An arginine on one strand of the target stood out at this site, a positive charge set among acidic residues and beside a patch of leucines. The target was UPF0235 protein E6J61_01705 from a Deltaproteobacteria bacterium, and the binder was an antibody Fv. The structures and outcomes described here were computed by a structural model and have not been verified by measurement.

Target sequence: MGNDLELRIRAQPGARQTEVNGLHGELLKIRVRARAIEGAANEALLEFLADELQVPRGRCELVSGEKHREKRILVREAPRAHCESVLARWAAQGRTSS

Starting design: VH: QVQLVQSGAEVKKPGSSVKVSCKASGGTYNNYRISWVRQAPGQGLEWMGWIIMLNGTTNYAQKFQGRVIITADESSNTAYMELNSLKSEDTAVYYCAKSGLSFYQYLDDDDDKNYMIWGQGTMVTVSS VL: DIVLTQTPLSLPVSLGDQASISCRSSQSVVEIFGYTYLHWYLQKPGQSPKLLIYKASNRASGVPDRFSGSGSGTDFTLKISRVEAEDLGVYFCSQDNGGKTMTFGAGTKLELK

In silico complex, binder last:
């Protein structure tokens, strides 16, 4: 059974640290420690996601949105128990604001 | 199997408010979005807004902004839609519908992330 | 907002006929990993809408193989190879614009001549 996971992200460049910042509609907002929405910001985002999901960096691939704030990311072989726990935590991080 | 059960039909006077409930059963509460859609007699479907059950985030259709309030009670797996300042043209069947959160998808799942499972509908009649 | 335009709005048929319903989108419908997030629902009189086709071409559980969906981008089609009495009702296409807002086609009423 495949465990390939797609994520839909709204990236916010220029943060002091890369961190999840709640939901914007159905997109996961992530502040990214980098100046721009490309290159270094994309690598920082992929490294952050790999670390949070406890998967090797090489399993995280930017599928679309290389130069746009709205990005689609494929995470191959994302273990369901851990990753679904992380996804639920991420979705809850904006509960105090609507 | 997930099911959505809505509160019963209501008859309201113009100027009043209505609050319709939608209880989800047979699934997890924290990974679902509940949308509210209405259908006036003989008319098509009109999206009103949605709520993400886990964190209470809402998005309202512009037509209903300022008149609709969508809320959730996590402990009872129930969403609510309140429509204020009712007018006769608000007479409609009001549906809730459940879908998954779209910010993620396991590609091999046959789950309902981006399509809807509908409740049975609640008729709201506004008449003087 | 993405506008979905269904044609025809009324489709009179005889039982056993083929039927074809068009849904045209004002913008390309969201596509994720090759799947186009355009769905079809059937609403019978007095009932809530029920999922018929999801992701442009996939039949929902329990839907007979006489129903098929096709299309991508802006042009989508639902076909019924042989209309049966249980197929009568109003057909809606829908899309969710990547989870931001939802829109529905105006509906196509499949009815007996």
């Amino acid at each position: 059974m495949g465990n390939d996971l797609e994520l839909r992200i709204r990236a916010q460049p220029g943060a002091r640290q890369t961190e999840v910042n709640g939901l914007h509609g159905e997109l996961l907002k992530i502040r990214v420690r980098a100046r721009a929405i490309e290159g270094a910001a994309n690598e920082a985002l992929l490294e952050f996601l790999a670390d949070e999901l406890q998967v090797p960096r090489g399993r995280c691939e930017l599928v679309s949105g290389e130069k746009h704030r709205e990005k689609r990311i494929l995470v191959r072989e994302a273990p369901r128990a851990h990753c679904e726990s992380v996804l639920a935590r991420w979705a809850a991080q904006g509960r105090t604001s609507s | 199997q997930v099911q959505l059960v809505q509160s019963g039909a209501e008859v309201k006077k113009p100027g009043s408010s209505v609050k319709v409930s939608c209880k989800a059963s047979g699934g997890t509460y924290n990974n679902y979005r509940i949308s509210w859609v209405r259908q006036a007699p003989g008319q098509g479907l009109e999206w009103m807004g949605w709520i993400i059950m886990l964190n209470g985030t809402t998005n309202y259709a512009q037509k209903f902004q300022g008149r609709v309030i969508i809320t959730a009670d996590e402990s009872s797996n129930t969403a609510y839609m309140e429509l204020n300042s009712l007018k006769s043209e608000d007479t409609a069947v009001y549906y809730c519908a459940k879908s998954g959160l779209s910010f993620y998808q396991y590609l091999d799942d046959d789950d309902d992330k981006n399509y809807m499972i509908w409740g049975q509908g609640t008729m709201v009649t506004v008449s003087s | 907002d993405i506008v979905l335009t269904q044609t025809p709005l009324s489709l009179p048929v005889s039982l056993g006929d083929q039927a074809s319903i068009s849904c045209r989108s004002s913008q390309s419908v969201v596509e994720i990993f090759g799947y186009t997030y355009l769905h079809w629902y059937l609403q019978k009189p007095g009932q809530s809408p029920k999922l018929l086709i999801y992701k442009a071409s996939n039949r929902a559980s329990g839907v007979p193989d006489r129903f098929s969906g096709s299309g991508s981008g802006t042009d989508f089609t639902l076909k019924i190879s042989r209309v049966e009495a249980e197929d009568l009702g109003v057909y809606f296409c829908s899309q969710d614009n990547g989870g931001k807002t939802m829109t529905f086609g105006a509906g196509t009423k499949l009815e007996l001549k």

Numbering runs sequentially along each chain. Binder residues carry VH or VL, and all others belong to the target. At the start, CDR-H3 paired its backbone with D4, E6 and the arginine, R8. Each variant was compared with the best design so far, called the parent sequence.

## Variant 1: VH L54I and VH F103L

With VH L54I and VH F103L, predicted binding was about the same, and neither change was kept. VH F103 had nestled among L23, L27, L28, L87 and A91. The smaller leucine packed only against L28, keeping the backbone hydrogen bond to R8 but losing that to E26. In CDR-H2, VH I54 added A88 to its contacts with A91 and A92 but gave up a bond to R95. VH Y104 gained a hydrogen bond to E84, so gains may have offset losses.

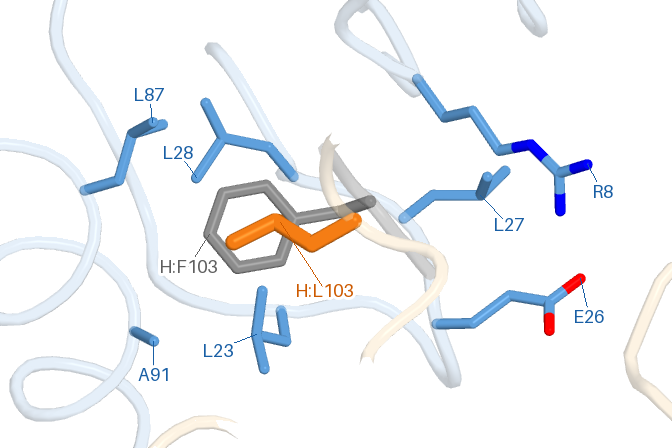
VH F103L near R8, L23, L27, L28 and L87, with the old side chain gray, the new one orange and target residues blue. Only one of the repeated predictions is pictured each time, with dashes for its possible hydrogen bonds; the description keeps to bonds found in a majority of the models.

## Variant 2: VH F103Y and VL G98K

The pair VH F103Y and VL G98K scored level with the parent sequence and was set aside. Tyrosine preserved the ring's contacts and added a hydrogen bond to the backbone of L87, suggesting room for a hydroxyl. In CDR-L3, lysine lost the glycine's backbone bond to R8 and only grazed E26.

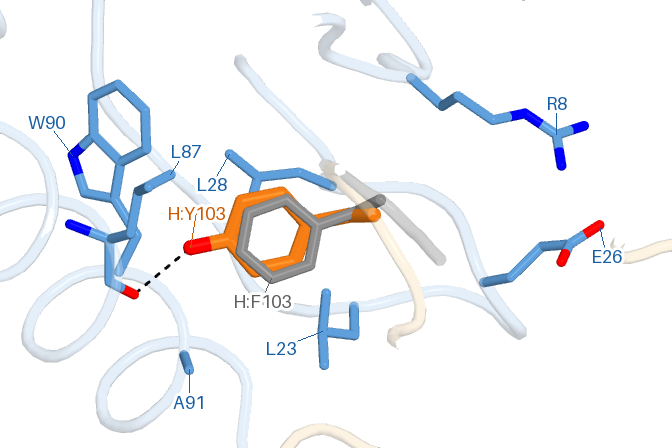
VH F103Y among L23, L28, L87, W90 and A91.

## Variant 3: VH N55F and VH Y106Q

Combining VH N55F with VH Y106Q was expected to reduce affinity, and both were dropped. VH N55 had hydrogen-bonded to the backbone of A91, which a phenylalanine side chain cannot do. VH Y106 had spread its ring across N3, L5, A78, R80 and E84, a surface glutamine would probably cover poorly. The model could not place this variant reliably, so either explanation is tentative.

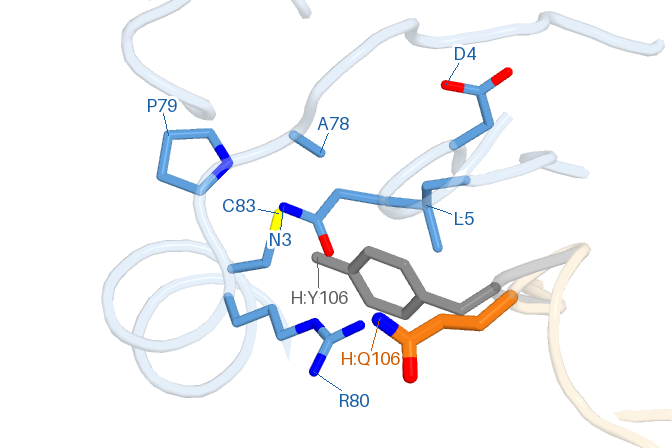
VH Y106Q near N3, L5, A78 and R80.

## Variant 4: VH N30W and VH L107E

VH N30W with VH L107E scored far below the parent sequence, which stayed in place. VH N30 had no stable contact, whereas VH L107 had paired with the backbone of D4 and rested against that residue. Glutamate there might be repelled by D4 and E6. No trustworthy pose emerged, however, and the bulky tryptophan could also have been responsible.

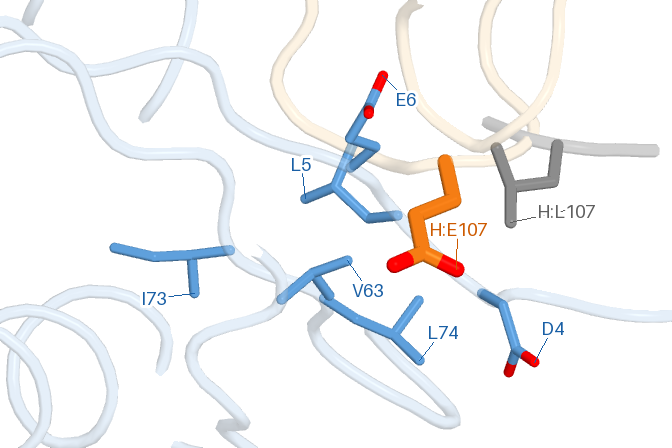
VH L107E, laid onto the earlier design's pose, near D4, L5 and E6.

## Variant 5: VH N55K and VH F103L

Predicted binding was weaker with VH N55K and VH F103L, so neither was retained. Lysine touched A92 but lost the asparagine's bond to A91, and its charge may have been unwelcome near R95. Leucine again covered less of the hydrophobic patch, reaching just L28 and A91. Since VH F103L was tolerated in variant 1, suspicion fell on the lysine, although neither change was tested alone.

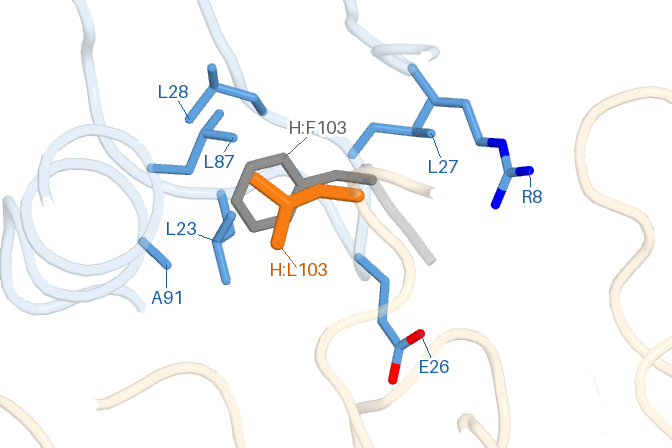
VH F103L beside L23, L27, L28, L87 and A91.

## Variant 6: VH N31L

On its own, VH N31L was expected to enhance affinity, and it entered the parent sequence. The CDR-H1 asparagine had made no lasting contact, but leucine settled against L87 and A88 on the target's helix. Covering this nonpolar surface probably explained the gain. Elsewhere, VL F33 picked up L27 and E70.

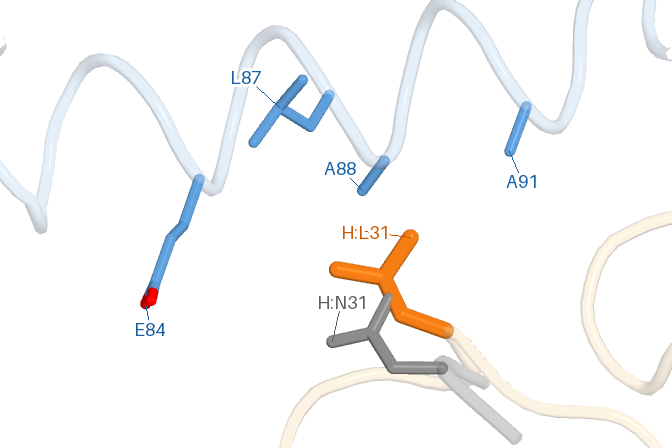
VH N31L beside E84, L87, A88 and A91.

## Variant 7: VH F103N

VH F103N made the design far less likely to bind, by the model, and was discarded. No dependable pose was found. Phenylalanine had filled the pocket around L23, L27, L28 and L87, where a small, polar amide would presumably leave space and find few hydrogen-bond partners.

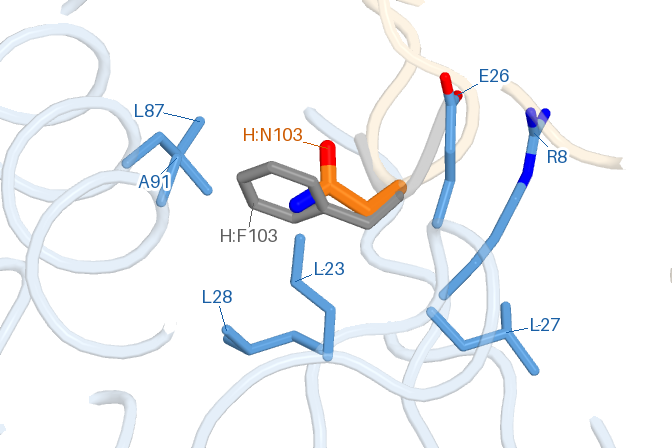
VH F103N among L23, L27, L28, L87 and A91.

## Variant 8: VH L31N and VH T57I

The variant carrying VH L31N and VH T57I scored below the parent sequence and was not pursued. The restored asparagine touched A88 but not L87, a loss consistent with variant 6. VH T57 had only brushed R95, and isoleucine found no steady partner.

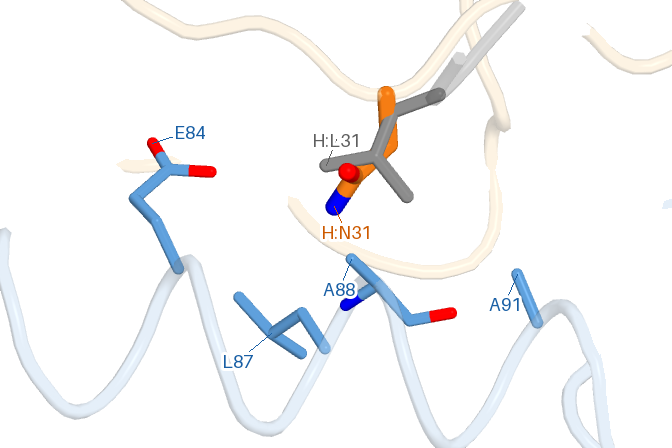
VH L31N beside E84, L87, A88 and A91.

## Variant 9: VH Y106W and VL Y35D

Together, VH Y106W and VL Y35D gave stronger predicted binding, and both were carried forward. Tryptophan lost the tyrosine's bond to the backbone of A78, but extended its packing to D4, C83 and E84 and hydrogen-bonded to E84. In CDR-L1, VL Y35 had lacked a stable contact, whereas aspartate formed a salt bridge with R8, as VL E31 now did too. Broader packing and charge pairing were both plausible contributors.

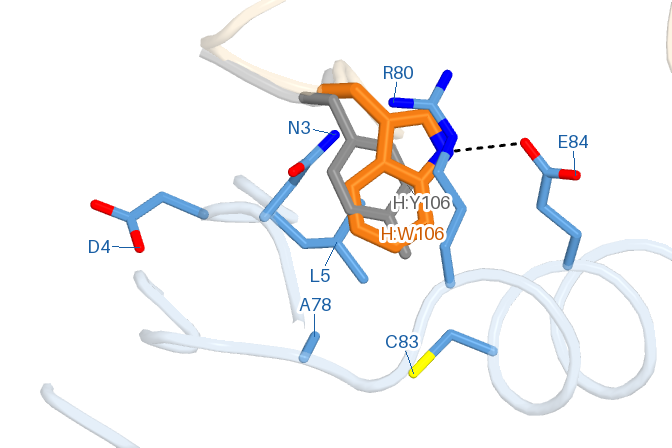
VH Y106W against L5, A78, R80, C83 and E84.

## Variant 10: VH L31Y and VL D35Y

Introducing VH L31Y and VL D35Y was expected to reduce affinity sharply, so the parent sequence stood. VH Y31 hydrogen-bonded to E84 and still touched A88, but no longer L87. Removing the aspartate broke its salt bridge with R8, and the bridge from VL E31 disappeared as well. Either the lost packing or the lost charge pairing could have been costly.

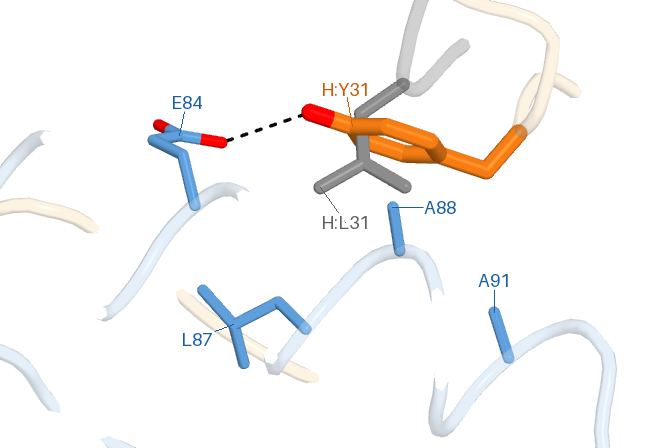
VH L31Y near E84, L87, A88 and A91.

## Variant 11: VL E31D

VL E31D left predicted binding essentially unchanged and was not adopted. The shorter aspartate still formed the salt bridge with R8, suggesting that charge mattered more than length here.

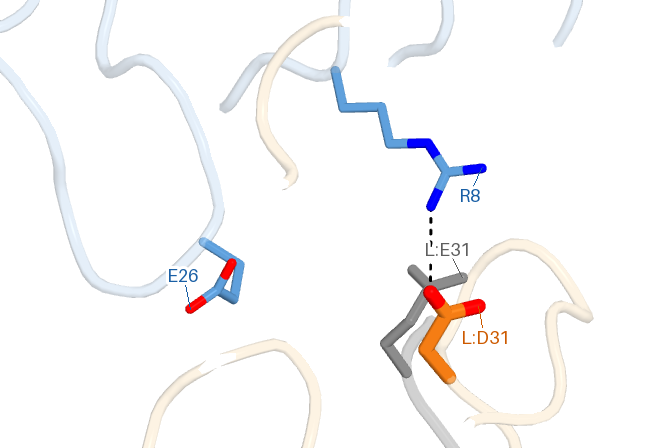
VL E31D near R8 and E26.

## Variant 12: VH Y29W and VL F33T

With VH Y29W and VL F33T, the design scored well below the parent sequence, and both changes were abandoned. VH Y29 had leaned on E84, but tryptophan held no consistent contact. VL F33 had lain across R8, L27, E70, K71 and R72, while threonine reached only R72, adding a backbone hydrogen bond. Long charged side chains have nonpolar stems that a ring can cover, so both sites probably lost useful packing.

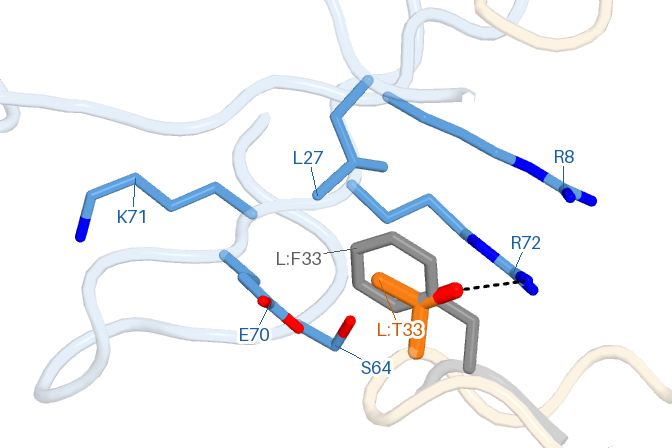
VL F33T near R8, L27, E70, K71 and R72.

## Variant 13: VH L31M and VH Q105K

VH L31M plus VH Q105K made the design more likely to bind, by the model, and this became the parent sequence. Methionine packed against L87 and A88 as leucine had, and lysine kept the backbone pairing with E6. VH L54 gained contact with A91, but the contacts did little to explain the improvement. Lysine may have suited the acidic surroundings, though no salt bridge appeared.

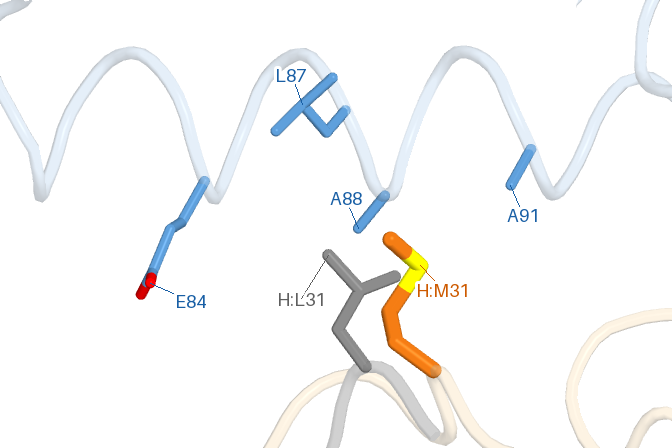
VH L31M beside E84, L87, A88 and A91.

## Variant 14: VH N55S

Predicted affinity held steady with VH N55S, which was not kept. By now the asparagine only skimmed L23, A91 and R95, so there was probably little to lose. Serine touched A92 and G94 instead.

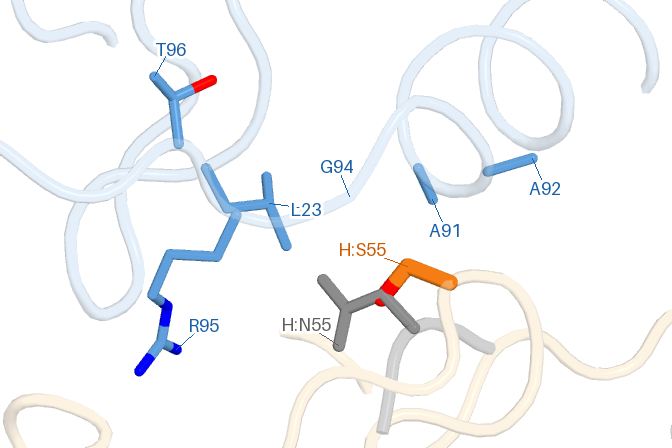
VH N55S near A91, A92, G94 and R95.

## Variant 15: VH R33K and VH T57L

Pairing VH R33K with VH T57L weakened predicted binding, and neither was carried forward. VH R33 had formed a salt bridge with E26, which lysine did not maintain despite its similar charge, perhaps for lack of reach. At VH 57, threonine had no steady partner, and leucine made only glancing contact with R95 and T96.

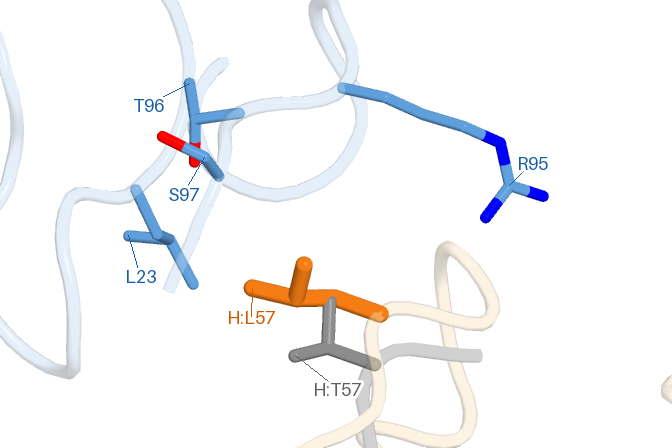
VH T57L near L23, R95, T96 and S97.

## The resulting design

Variant 13 was the best overall and scored far above the start, with a confidently predicted interface. It carried VH N31M, VH Q105K, VH Y106W and VL Y35D.

Final design: VH: QVQLVQSGAEVKKPGSSVKVSCKASGGTYNMYRISWVRQAPGQGLEWMGWIIMLNGTTNYAQKFQGRVIITADESSNTAYMELNSLKSEDTAVYYCAKSGLSFYKWLDDDDDKNYMIWGQGTMVTVSS VL: DIVLTQTPLSLPVSLGDQASISCRSSQSVVEIFGDTYLHWYLQKPGQSPKLLIYKASNRASGVPDRFSGSGSGTDFTLKISRVEAEDLGVYFCSQDNGGKTMTFGAGTKLELK

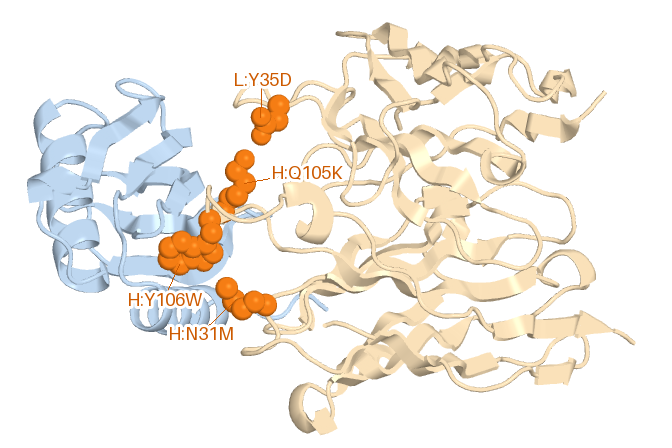
The whole final complex, with the target pale blue, the binder pale orange and side chains that differ from the start as orange spheres.

## What the target wants

The predictions favor a CDR-H3 that pairs its backbone with D4, E6 and R8, placing a hydrophobic side chain, such as phenylalanine, at VH 103 and a large aromatic at VH 106. They also favor leucine or methionine at VH 31 against L87 and A88, acidic residues at VL 31 and VL 35 facing R8, and arginine at VH 33 facing E26.

The clearest thing to avoid is a small polar residue such as asparagine at VH 103. On the weaker evidence of paired changes, the model also favors keeping VH Y29 and VL F33, and avoiding glutamine at VH 106, an acid at VH 107, and lysine or phenylalanine at VH 55.